# Shaping a Nanobody Against a DUF7793 Protein

The target was a DUF7793 domain-containing protein from Bacteroidota.

Target sequence: MKNFETEAYTMAINDDLLIEFKVKKNVKLQAKDIWESRDQSVNYMPGKKFFVLFEVDENFDVSVDARRAGASEEYSRHVAAVALCSNRLHEKIIGNLFLKINNPIVPTRFFDDRESAITWLKLQQTK

Starting nanobody, numbered sequentially along the chain: QVQLVESGGALVQPGGSLRLSCAASGFTFPIRIARWYRQAPGKEREWVAGMLIRDGIISYEDSVKGRFTISRDDARNTVYLQMNSLKPEDTAVYYCNVLSDDWYWGQGTQVTVSS

A model of the two together, with the target as the first chain:
């Protein structure tokens, strides 16, 4: 397992290709955060695709560039699926809007509890 | 030297059954994920079934659910696909795909469902 932390997020890379990515409170996520996290994953386990649990915290926001990065073909080269997770109303609205507007290439789905999100990611590993 | 070898493909009448095997040899790390895919002539390869070995999580493509069963035998280091109630649209080359230290593919085994 490998951990990485910035002012914007924490990230844990588990042995089963699961990444736990948690956005910090009051953060507007930028495209550089998406690409930095991808680069850390690739450096730790080259040649693998990852399954990302993307947990958002209070007052989460995301730039247009970061939404496009997470939905892009380049991101899909290293990520196989993303589960967006929050039980807060505002973050649910932002997450669902992301899915509608950006239509990510990677299978991406919103969840309001962590256990369901992890179960879904494990199901994606069977595909 | 790592190898996956599928077997069990045959010609069978509609409604029949087949059991495909995917025998793994030369692996130094345990198989963690097992999947079956199939490819009909002129079509793209499609996912059929998958299994997370340690978690016991299994999933199936909708058109085979209830008819096909993925399983494993750790003692023989072999993954199986039991196919029941076969239909002409199940005709394809079937491939196993496994994650160990990396992803590996077998060579395929032909299944033909025809009267």
């Amino acid at each position: 397992m490998k951990n990485f932390e910035t002012e914007a997020y924490t990230m844990a890379i588990n042995d089963d290709l699961l990444i736990e990515f948690k956005v910090k409170k009051n953060v507007k996520l930028q495209a550089k955060d998406i690409w930095e996290s991808r680069d850390q994953s690739v450096n730790y386990m080259p040649g693998k695709k990852f399954f990302v649990l993307f947990e958002v915290d209070e007052n989460f926001d995301v730039s247009v560039d970061a939404r496009r990065a997470g939905a892009s073909e380049e991101y899909s080269r290293h990520v196989a699926a993303v589960a967006l997770c929050s039980n807060r109303l505002h973050e649910k609205i932002i997450g669902n809007l992301f899915l509608k507007i950006n239509n990510p290439i990677v299978p991406t789905r919103f969840f309001d509890d962590r256990e369901s999100a992890i179960t879904w990611l494990k199901l994606q590993q069977t595909k | 030297q790592v190898q996956l070898v599928e077997s069990g493909g045959a010609l069978v009448q509609p409604g029949g059954s087949l059991r495909l095997s995917c025998a793994a040899s030369g692996f130094t790390f345990p198989i963690r994920i097992a999947r079956w895919y199939r490819q009909a002539p002129g079509k793209e390869r499609e996912w059929v079934a998958g299994m997370l070995i340690r978690d016991g999580i299994i999933s199936y493509e909708d058109s085979v659910k209830g008819r096909f069963t993925i399983s494993r035998d750790d003692a023989r280091n072999t993954v199986y696909l039991q196919m029941n109630s076969l239909k002409p649209e199940d005709t394809a080359v079937y491939y196993c795909n496994v994650l160990s230290d990396d992803w590996y593919w077998g060579q395929g085994t032909q299944v033909t469902v025809s009267s």

All structures and binding outcomes described here were predicted computationally rather than measured.

## CDR1 and its target neighbours

The first design changed the nanobody's arginine 32 to glutamine and arginine 54 to threonine, and it underperformed the starting sequence in silico. Arg32 had hydrogen-bonded to the backbone of target Asp15, while Arg54, in CDR2, had grazed target Asp16. The variant could not be placed reliably. Removing positive charge beside this acidic loop may have hurt, although neither mutation was tested alone.

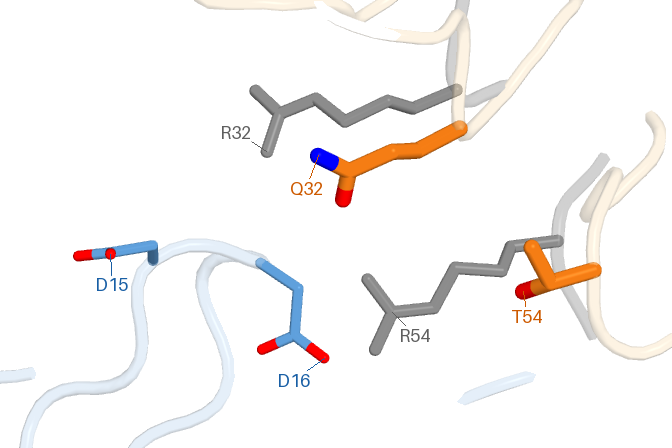
Arginine 32 to glutamine and arginine 54 to threonine near target Asp15 and Asp16, with old side chains gray, new ones orange and target residues blue. These views use one predicted model apiece and draw its polar contacts as dashes; the text goes by what most predictions agree on, which may be fewer bonds.

With isoleucine 33 to leucine and serine 59 to asparagine, the modelled interface deteriorated. Leu33 still rested against target Gln125, but Asn59 only leaned on target Thr126, where serine had made a hydrogen bond. That loss possibly outweighed a new bond from nanobody Arg35 to the backbone of target Lys127.

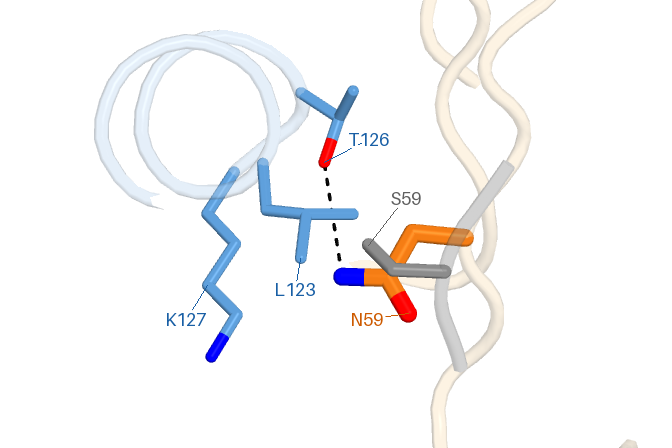
Serine 59 to asparagine, with target Leu123, Thr126 and Lys127.

Arginine 32 to leucine, paired with serine 100 to threonine, outperformed the starting sequence in silico and became the current lead. Leu32 gave up the backbone hydrogen bond but lay against target Asp15 and Asp16, and nanobody Leu99 gained contact with Asp16. Position 100 made no lasting contact in either form. Position 32 evidently did not need a positive charge, and nonpolar contact may have suited this loop despite its acidity.

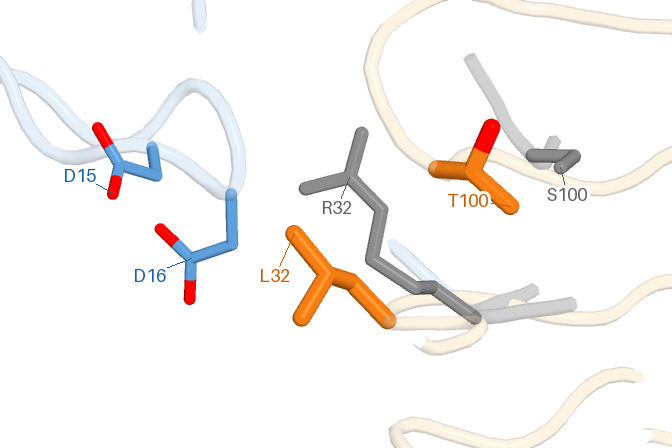
Arginine 32 to leucine and serine 100 to threonine, with target Asp15 and Asp16.

## CDR2 and the target's terminal helix

The next design combined phenylalanine 29 to glycine, leucine 52 to alanine and aspartate 101 to arginine. The modelled interface improved, and all three were carried into the current lead. Leu52 had pressed against target Lys122, Gln125 and Thr126, which Ala52 only brushed, while nanobody Ile57 now reached target Thr119. Arg101 came into slight contact with target Lys48, and position 29 stayed out of contact. A smaller residue 52 may have let CDR2 settle differently on the helix, but its contribution was not isolated.

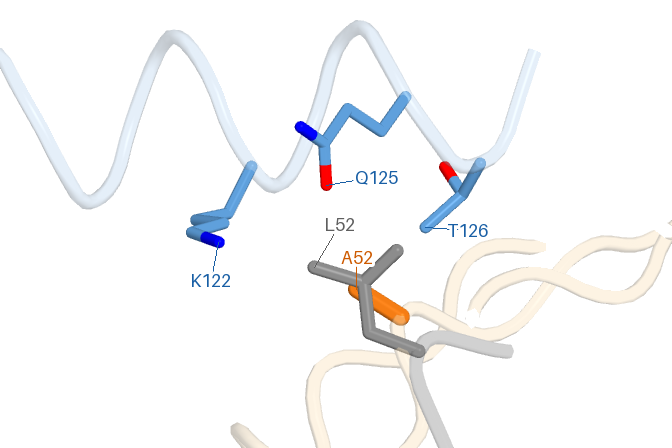
Leucine 52 to alanine, with target Lys122, Gln125 and Thr126.

Glycine 50 to arginine, isoleucine 57 to phenylalanine and leucine 99 to asparagine together underperformed the current lead by a wide margin in silico. No dependable binding geometry emerged. Gly50 had sat just against target Thr126, Ile57 along Thr119, Lys122 and Leu123, and Leu99 against Asp16 and Leu17. Added bulk could have crowded the helix, while polar asparagine was probably a poor partner for Leu17.

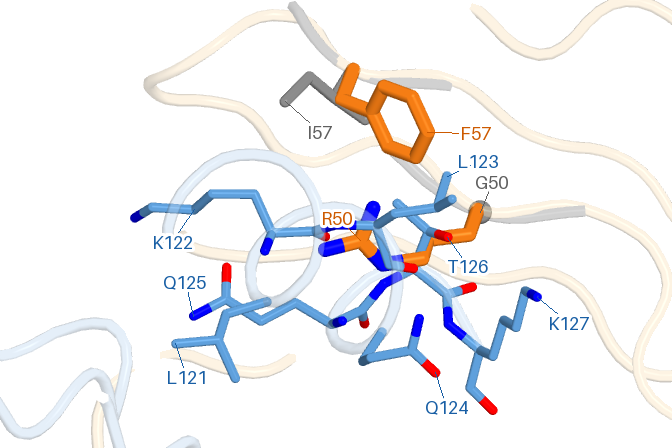
Isoleucine 57 to phenylalanine and glycine 50 to arginine, overlaid on the earlier pose beside target residues Leu121 to Lys127.

The design carrying arginine 35 to proline and glycine 50 to valine saw its modelled interface deteriorate sharply, leaving its placement uncertain. Arg35 had hydrogen-bonded to the backbone of target Gln125 and lain against Thr126 and Lys127. Proline cannot donate such a bond and may distort the nanobody's strand, while valine added a branched side chain close to Thr126.

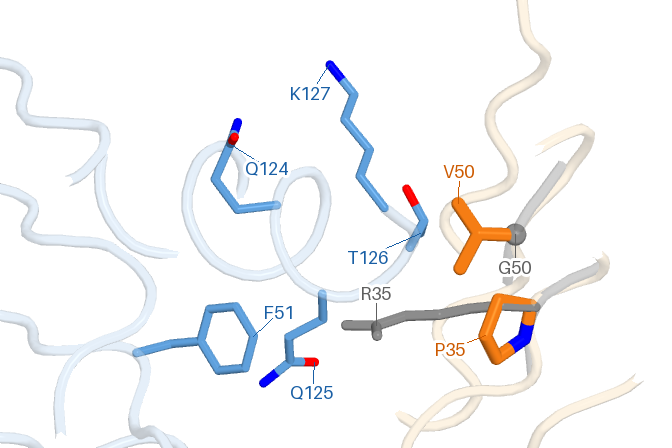
Arginine 35 to proline and glycine 50 to valine, overlaid on the earlier pose near target Phe51 and Gln124 to Lys127.

Glycine 50 to threonine, serine 59 to glutamine and leucine 99 to tryptophan also underperformed heavily in silico. The model found no convincing arrangement. All three mutations enlarged a side chain facing the target: positions 50 and 59 at Thr126, and position 99 at Asp16 and Leu17. Crowding was plausible at either site, and the longer glutamine may have been unable to reproduce serine's hydrogen bond.

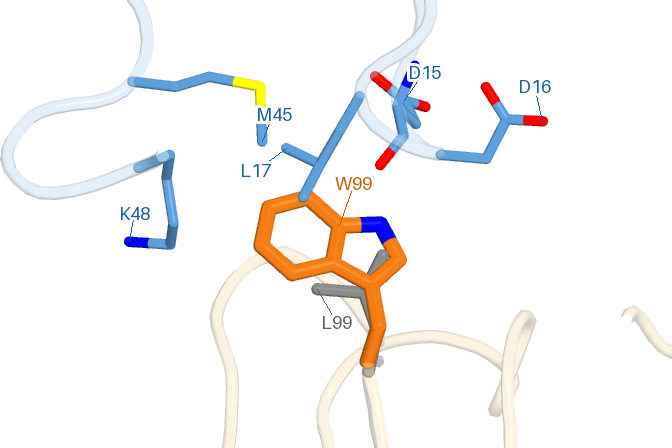
Leucine 99 to tryptophan, overlaid on the earlier pose near target Asp15, Asp16, Leu17, Met45 and Lys48.

## Around target Gln125, Thr126 and Lys127

Changing arginine 35 to histidine, alanine 52 to tyrosine and serine 59 to valine made the modelled interface deteriorate severely. The complex was left unresolved. Histidine lacks the reach arginine had used to meet the target's Gln125 backbone, and valine has no hydroxyl to offer Thr126. Tyrosine may also have been too large beside the helix, although leucine had been accommodated there.

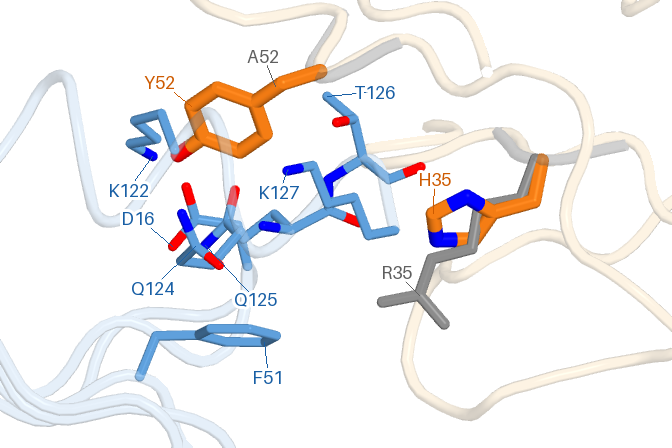
Arginine 35 to histidine and alanine 52 to tyrosine, overlaid on the earlier pose near target Lys122 and Gln124 to Lys127.

A design with isoleucine 33 to serine, arginine 35 to tryptophan and isoleucine 57 to methionine underperformed badly in silico, with no trustworthy placement. Serine offered less surface than Ile33 had presented to target Gln125, and tryptophan put a rigid ring where Arg35 had followed the end of the chain. Methionine kept position 57 nonpolar but altered its shape against the helix. Any of these could have contributed.

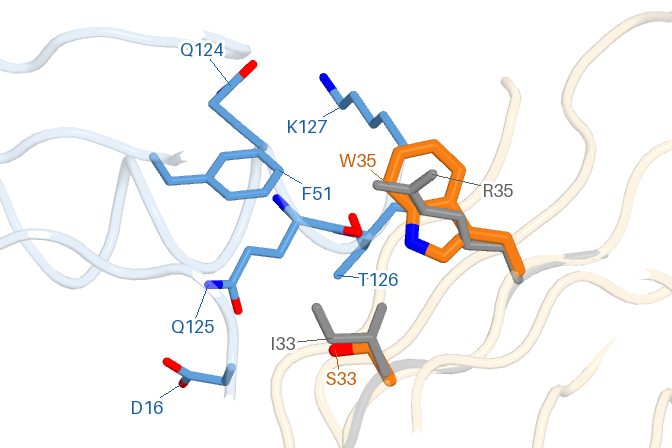
Arginine 35 to tryptophan and isoleucine 33 to serine, overlaid on the earlier pose near target Gln124 to Lys127.

Arginine 35 to lysine with aspartate 55 to glutamate preserved both charges, and the modelled interface deteriorated. Lys35 still lay against target Thr126 and Lys127, but its backbone hydrogen bond went to Lys127 instead of Gln125. Nanobody Tyr37 lost its own bond to Lys127, and Ala52 made firmer contact with target Lys122. Glu55, like aspartate, formed a salt bridge with Lys122 while sitting near the like-charged target Asp16. Charge alone was apparently not enough, and arginine's bonding geometry may have mattered.

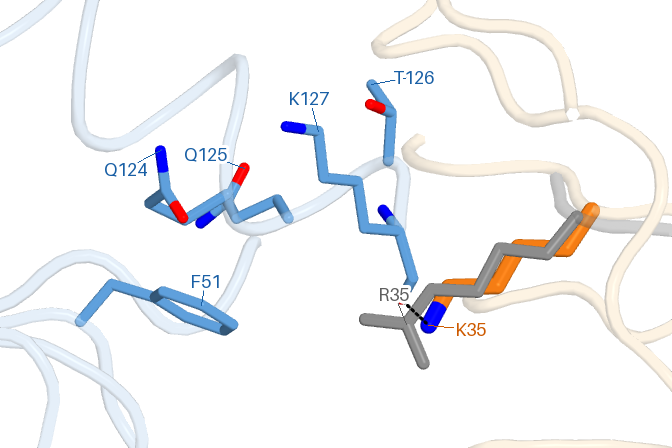
Arginine 35 to lysine, with target Phe51 and Gln124 to Lys127.

Methionine 51 to phenylalanine, again with aspartate 55 to glutamate, underperformed in silico. Position 51 skimmed target Thr126 before and after, and position 55 kept both its salt bridge to Lys122 and its proximity to Asp16. The contacts did not explain the decline.

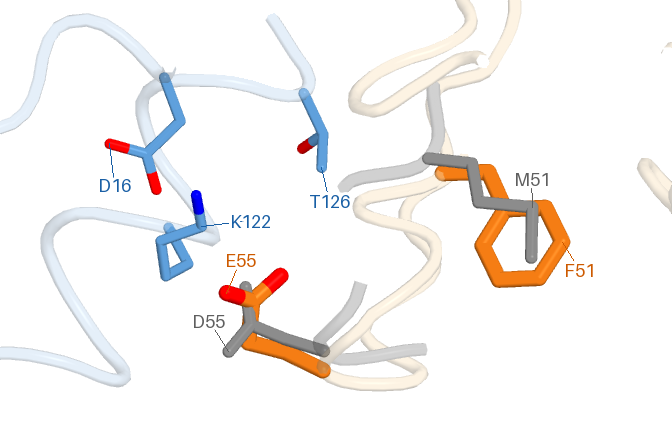
Aspartate 55 to glutamate and methionine 51 to phenylalanine, with target Asp16, Lys122 and Thr126.

After isoleucine 33 to histidine and alanine 52 to serine, the modelled interface deteriorated greatly and the nanobody's position became uncertain. Ile33 had rested on target Gln125, and Ala52 had lightly met Lys122, Gln125 and Thr126. Both replacements were polar, so burying them against the helix without good hydrogen-bond partners may have been costly.

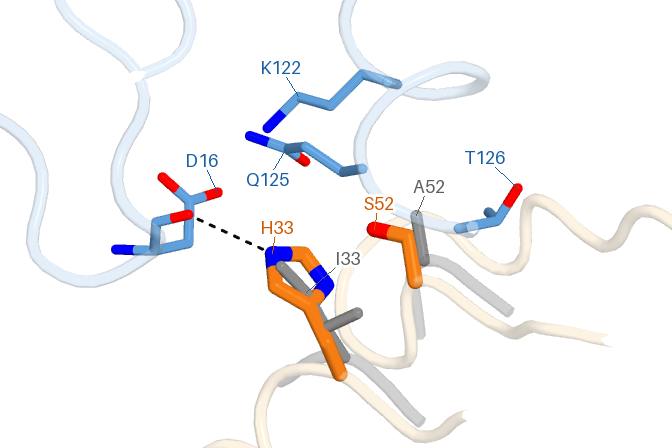
Isoleucine 33 to histidine and alanine 52 to serine, with target Asp16, Lys122, Gln125 and Thr126.

The combination of arginine 35 to alanine, alanine 52 to serine and aspartate 55 to glutamate underperformed drastically in silico. No reliable complex was obtained. Alanine could neither bond to the target's Gln125 backbone through its side chain nor cover Thr126 and Lys127 as arginine had. The other two mutations had already appeared in weaker designs, so the cause could not be narrowed down.

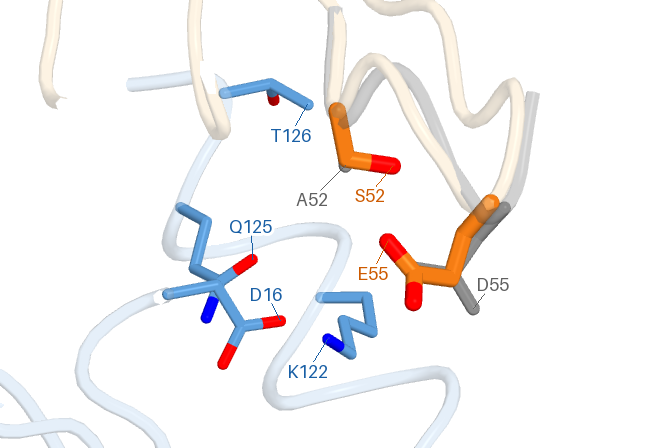
Aspartate 55 to glutamate and alanine 52 to serine, overlaid on the earlier pose near target Asp16, Lys122, Gln125 and Thr126.

## The CDR2 flank and CDR3

With isoleucine 53 to valine and isoleucine 58 to threonine, the modelled interface improved, and this design became the current lead. Position 53 had no persistent target contact before or after. Thr58 grazed target Thr126 as well as the Leu123 that isoleucine had brushed, while nanobody Tyr37 lost its bond to the Lys127 backbone. That bond was therefore dispensable, but these small shifts did not account for the gain.

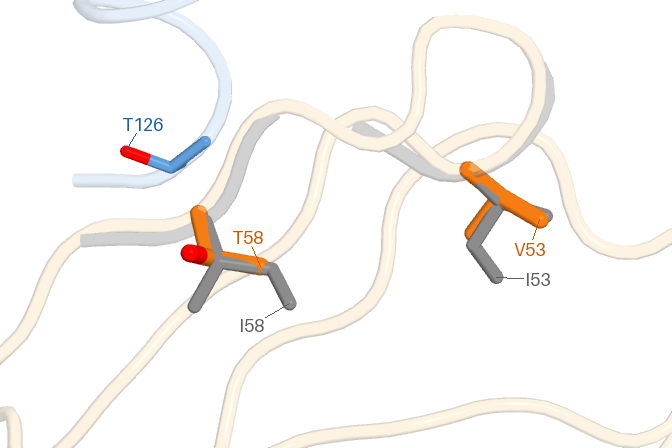
Isoleucine 58 to threonine and isoleucine 53 to valine, with target Thr126.

Isoleucine 57 to tyrosine plus threonine 58 to arginine substantially underperformed the new lead in silico. The nanobody shifted on the target. Tyr57 kept contact with target Lys122 and Leu123 but lost Thr119, Arg58 held no steady contact, and framework Trp47 no longer rested against target Thr126. The larger side chains may have displaced CDR2 from its seat on the helix.

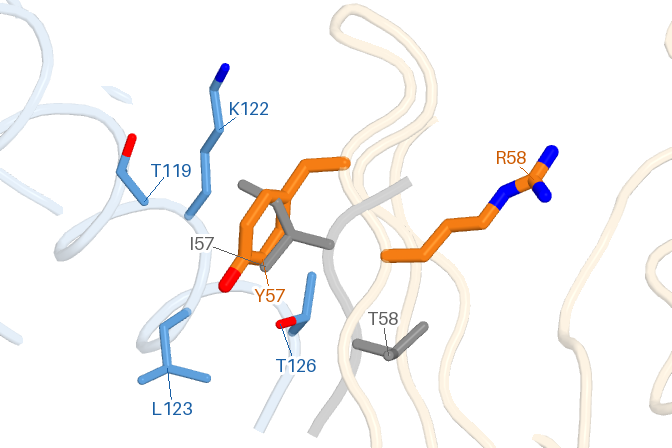
Isoleucine 57 to tyrosine and threonine 58 to arginine, with target Thr119, Lys122, Leu123 and Thr126.

Isoleucine 33 to valine, glycine 50 to alanine and aspartate 102 to glutamate each changed a side chain by one carbon, and the modelled interface deteriorated steeply. The model could not settle on a placement. Valine offered less surface to target Gln125, alanine added a methyl group near Thr126, and glutamate lengthened the CDR3 residue that had formed a salt bridge with target Lys48. Every replacement of Gly50 had come with a large decline, suggesting little spare room, though other mutations always accompanied it.

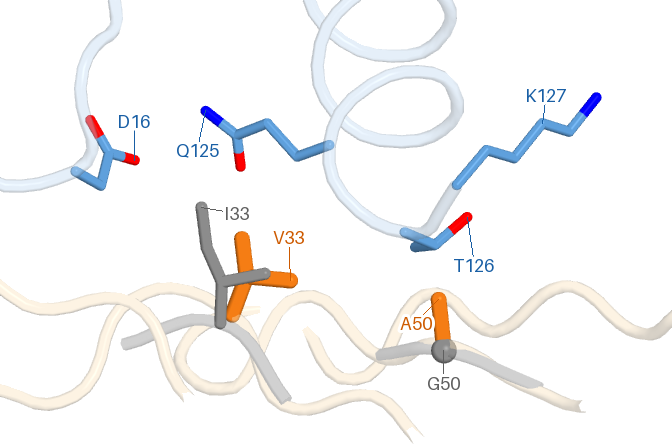
Isoleucine 33 to valine and glycine 50 to alanine, overlaid on the earlier pose near target Asp16, Gln125, Thr126 and Lys127.

Isoleucine 57 to serine with aspartate 102 to proline underperformed markedly in silico and gave no credible bound arrangement. Serine removed most of the nonpolar surface that had met target Thr119, Lys122 and Leu123. Proline removed the charge paired with target Lys48 and may have reshaped CDR3.

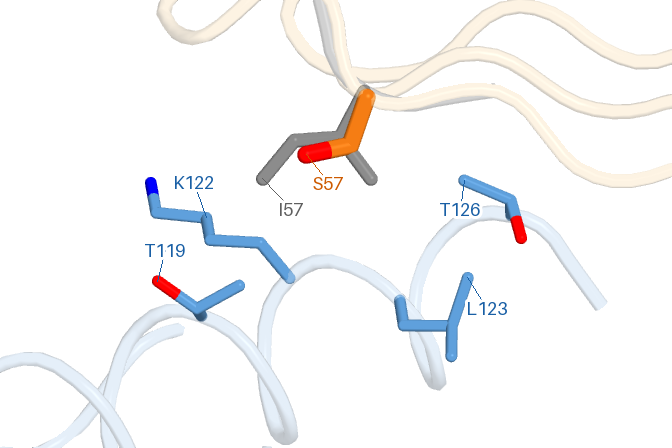
Isoleucine 57 to serine, overlaid on the earlier pose near target Thr119, Lys122, Leu123 and Thr126.

## The interface as a whole

The best design overall was the lead carrying Gly29, Leu32, Ala52, Val53, Thr58, Thr100 and Arg101. It far outperformed the starting nanobody in silico, and its interface was predicted with confidence.

Final sequence: QVQLVESGGALVQPGGSLRLSCAASGFTGPILIARWYRQAPGKEREWVAGMAVRDGITSYEDSVKGRFTISRDDARNTVYLQMNSLKPEDTAVYYCNVLTRDWYWGQGTQVTVSS

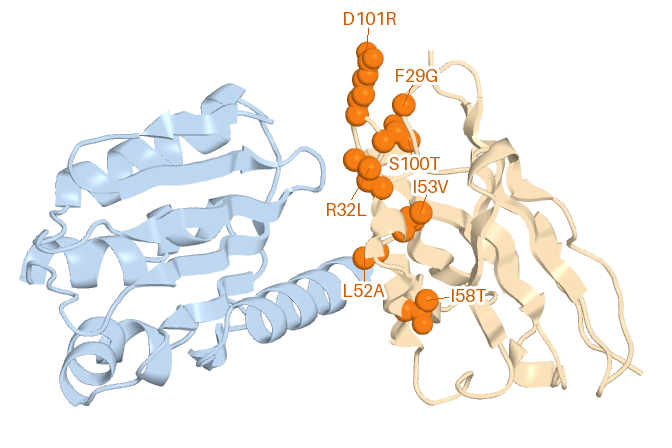
The final complex, with the target pale blue, the nanobody pale orange and side chains that differ from the start shown as orange spheres.

The predictions favored a close fit around the target's terminal helix. On the nanobody, this meant long, hydrogen-bonding Arg35 and aromatic Trp47 engaging the backbone of target Gln125 and Thr126, respectively, with the small hydroxyl of Ser59 also bonding to Thr126. Branched, nonpolar Ile33 covered Gln125, and Ile57 covered Thr119, Lys122 and Leu123. Glycine at 50 and alanine at 52 kept the surface facing the helix compact.

Beside the helix, the predictions favored leucines at nanobody positions 32 and 99 against the target's Asp15 to Leu17 stretch, with Trp103 against Leu17 and Lys48. Short acidic side chains, Asp55 and Asp102, paired with target Lys122 and Lys48.

Because mutations came in groups, these preferences remained inferences. The predictions argued against replacing Arg35, Ile33, Ile57 or Ser59, adding any side chain at 50, placing polar residues at 52, exchanging Leu99 for a polar or bulky residue, and lengthening or removing either of the two salt-bridging aspartates.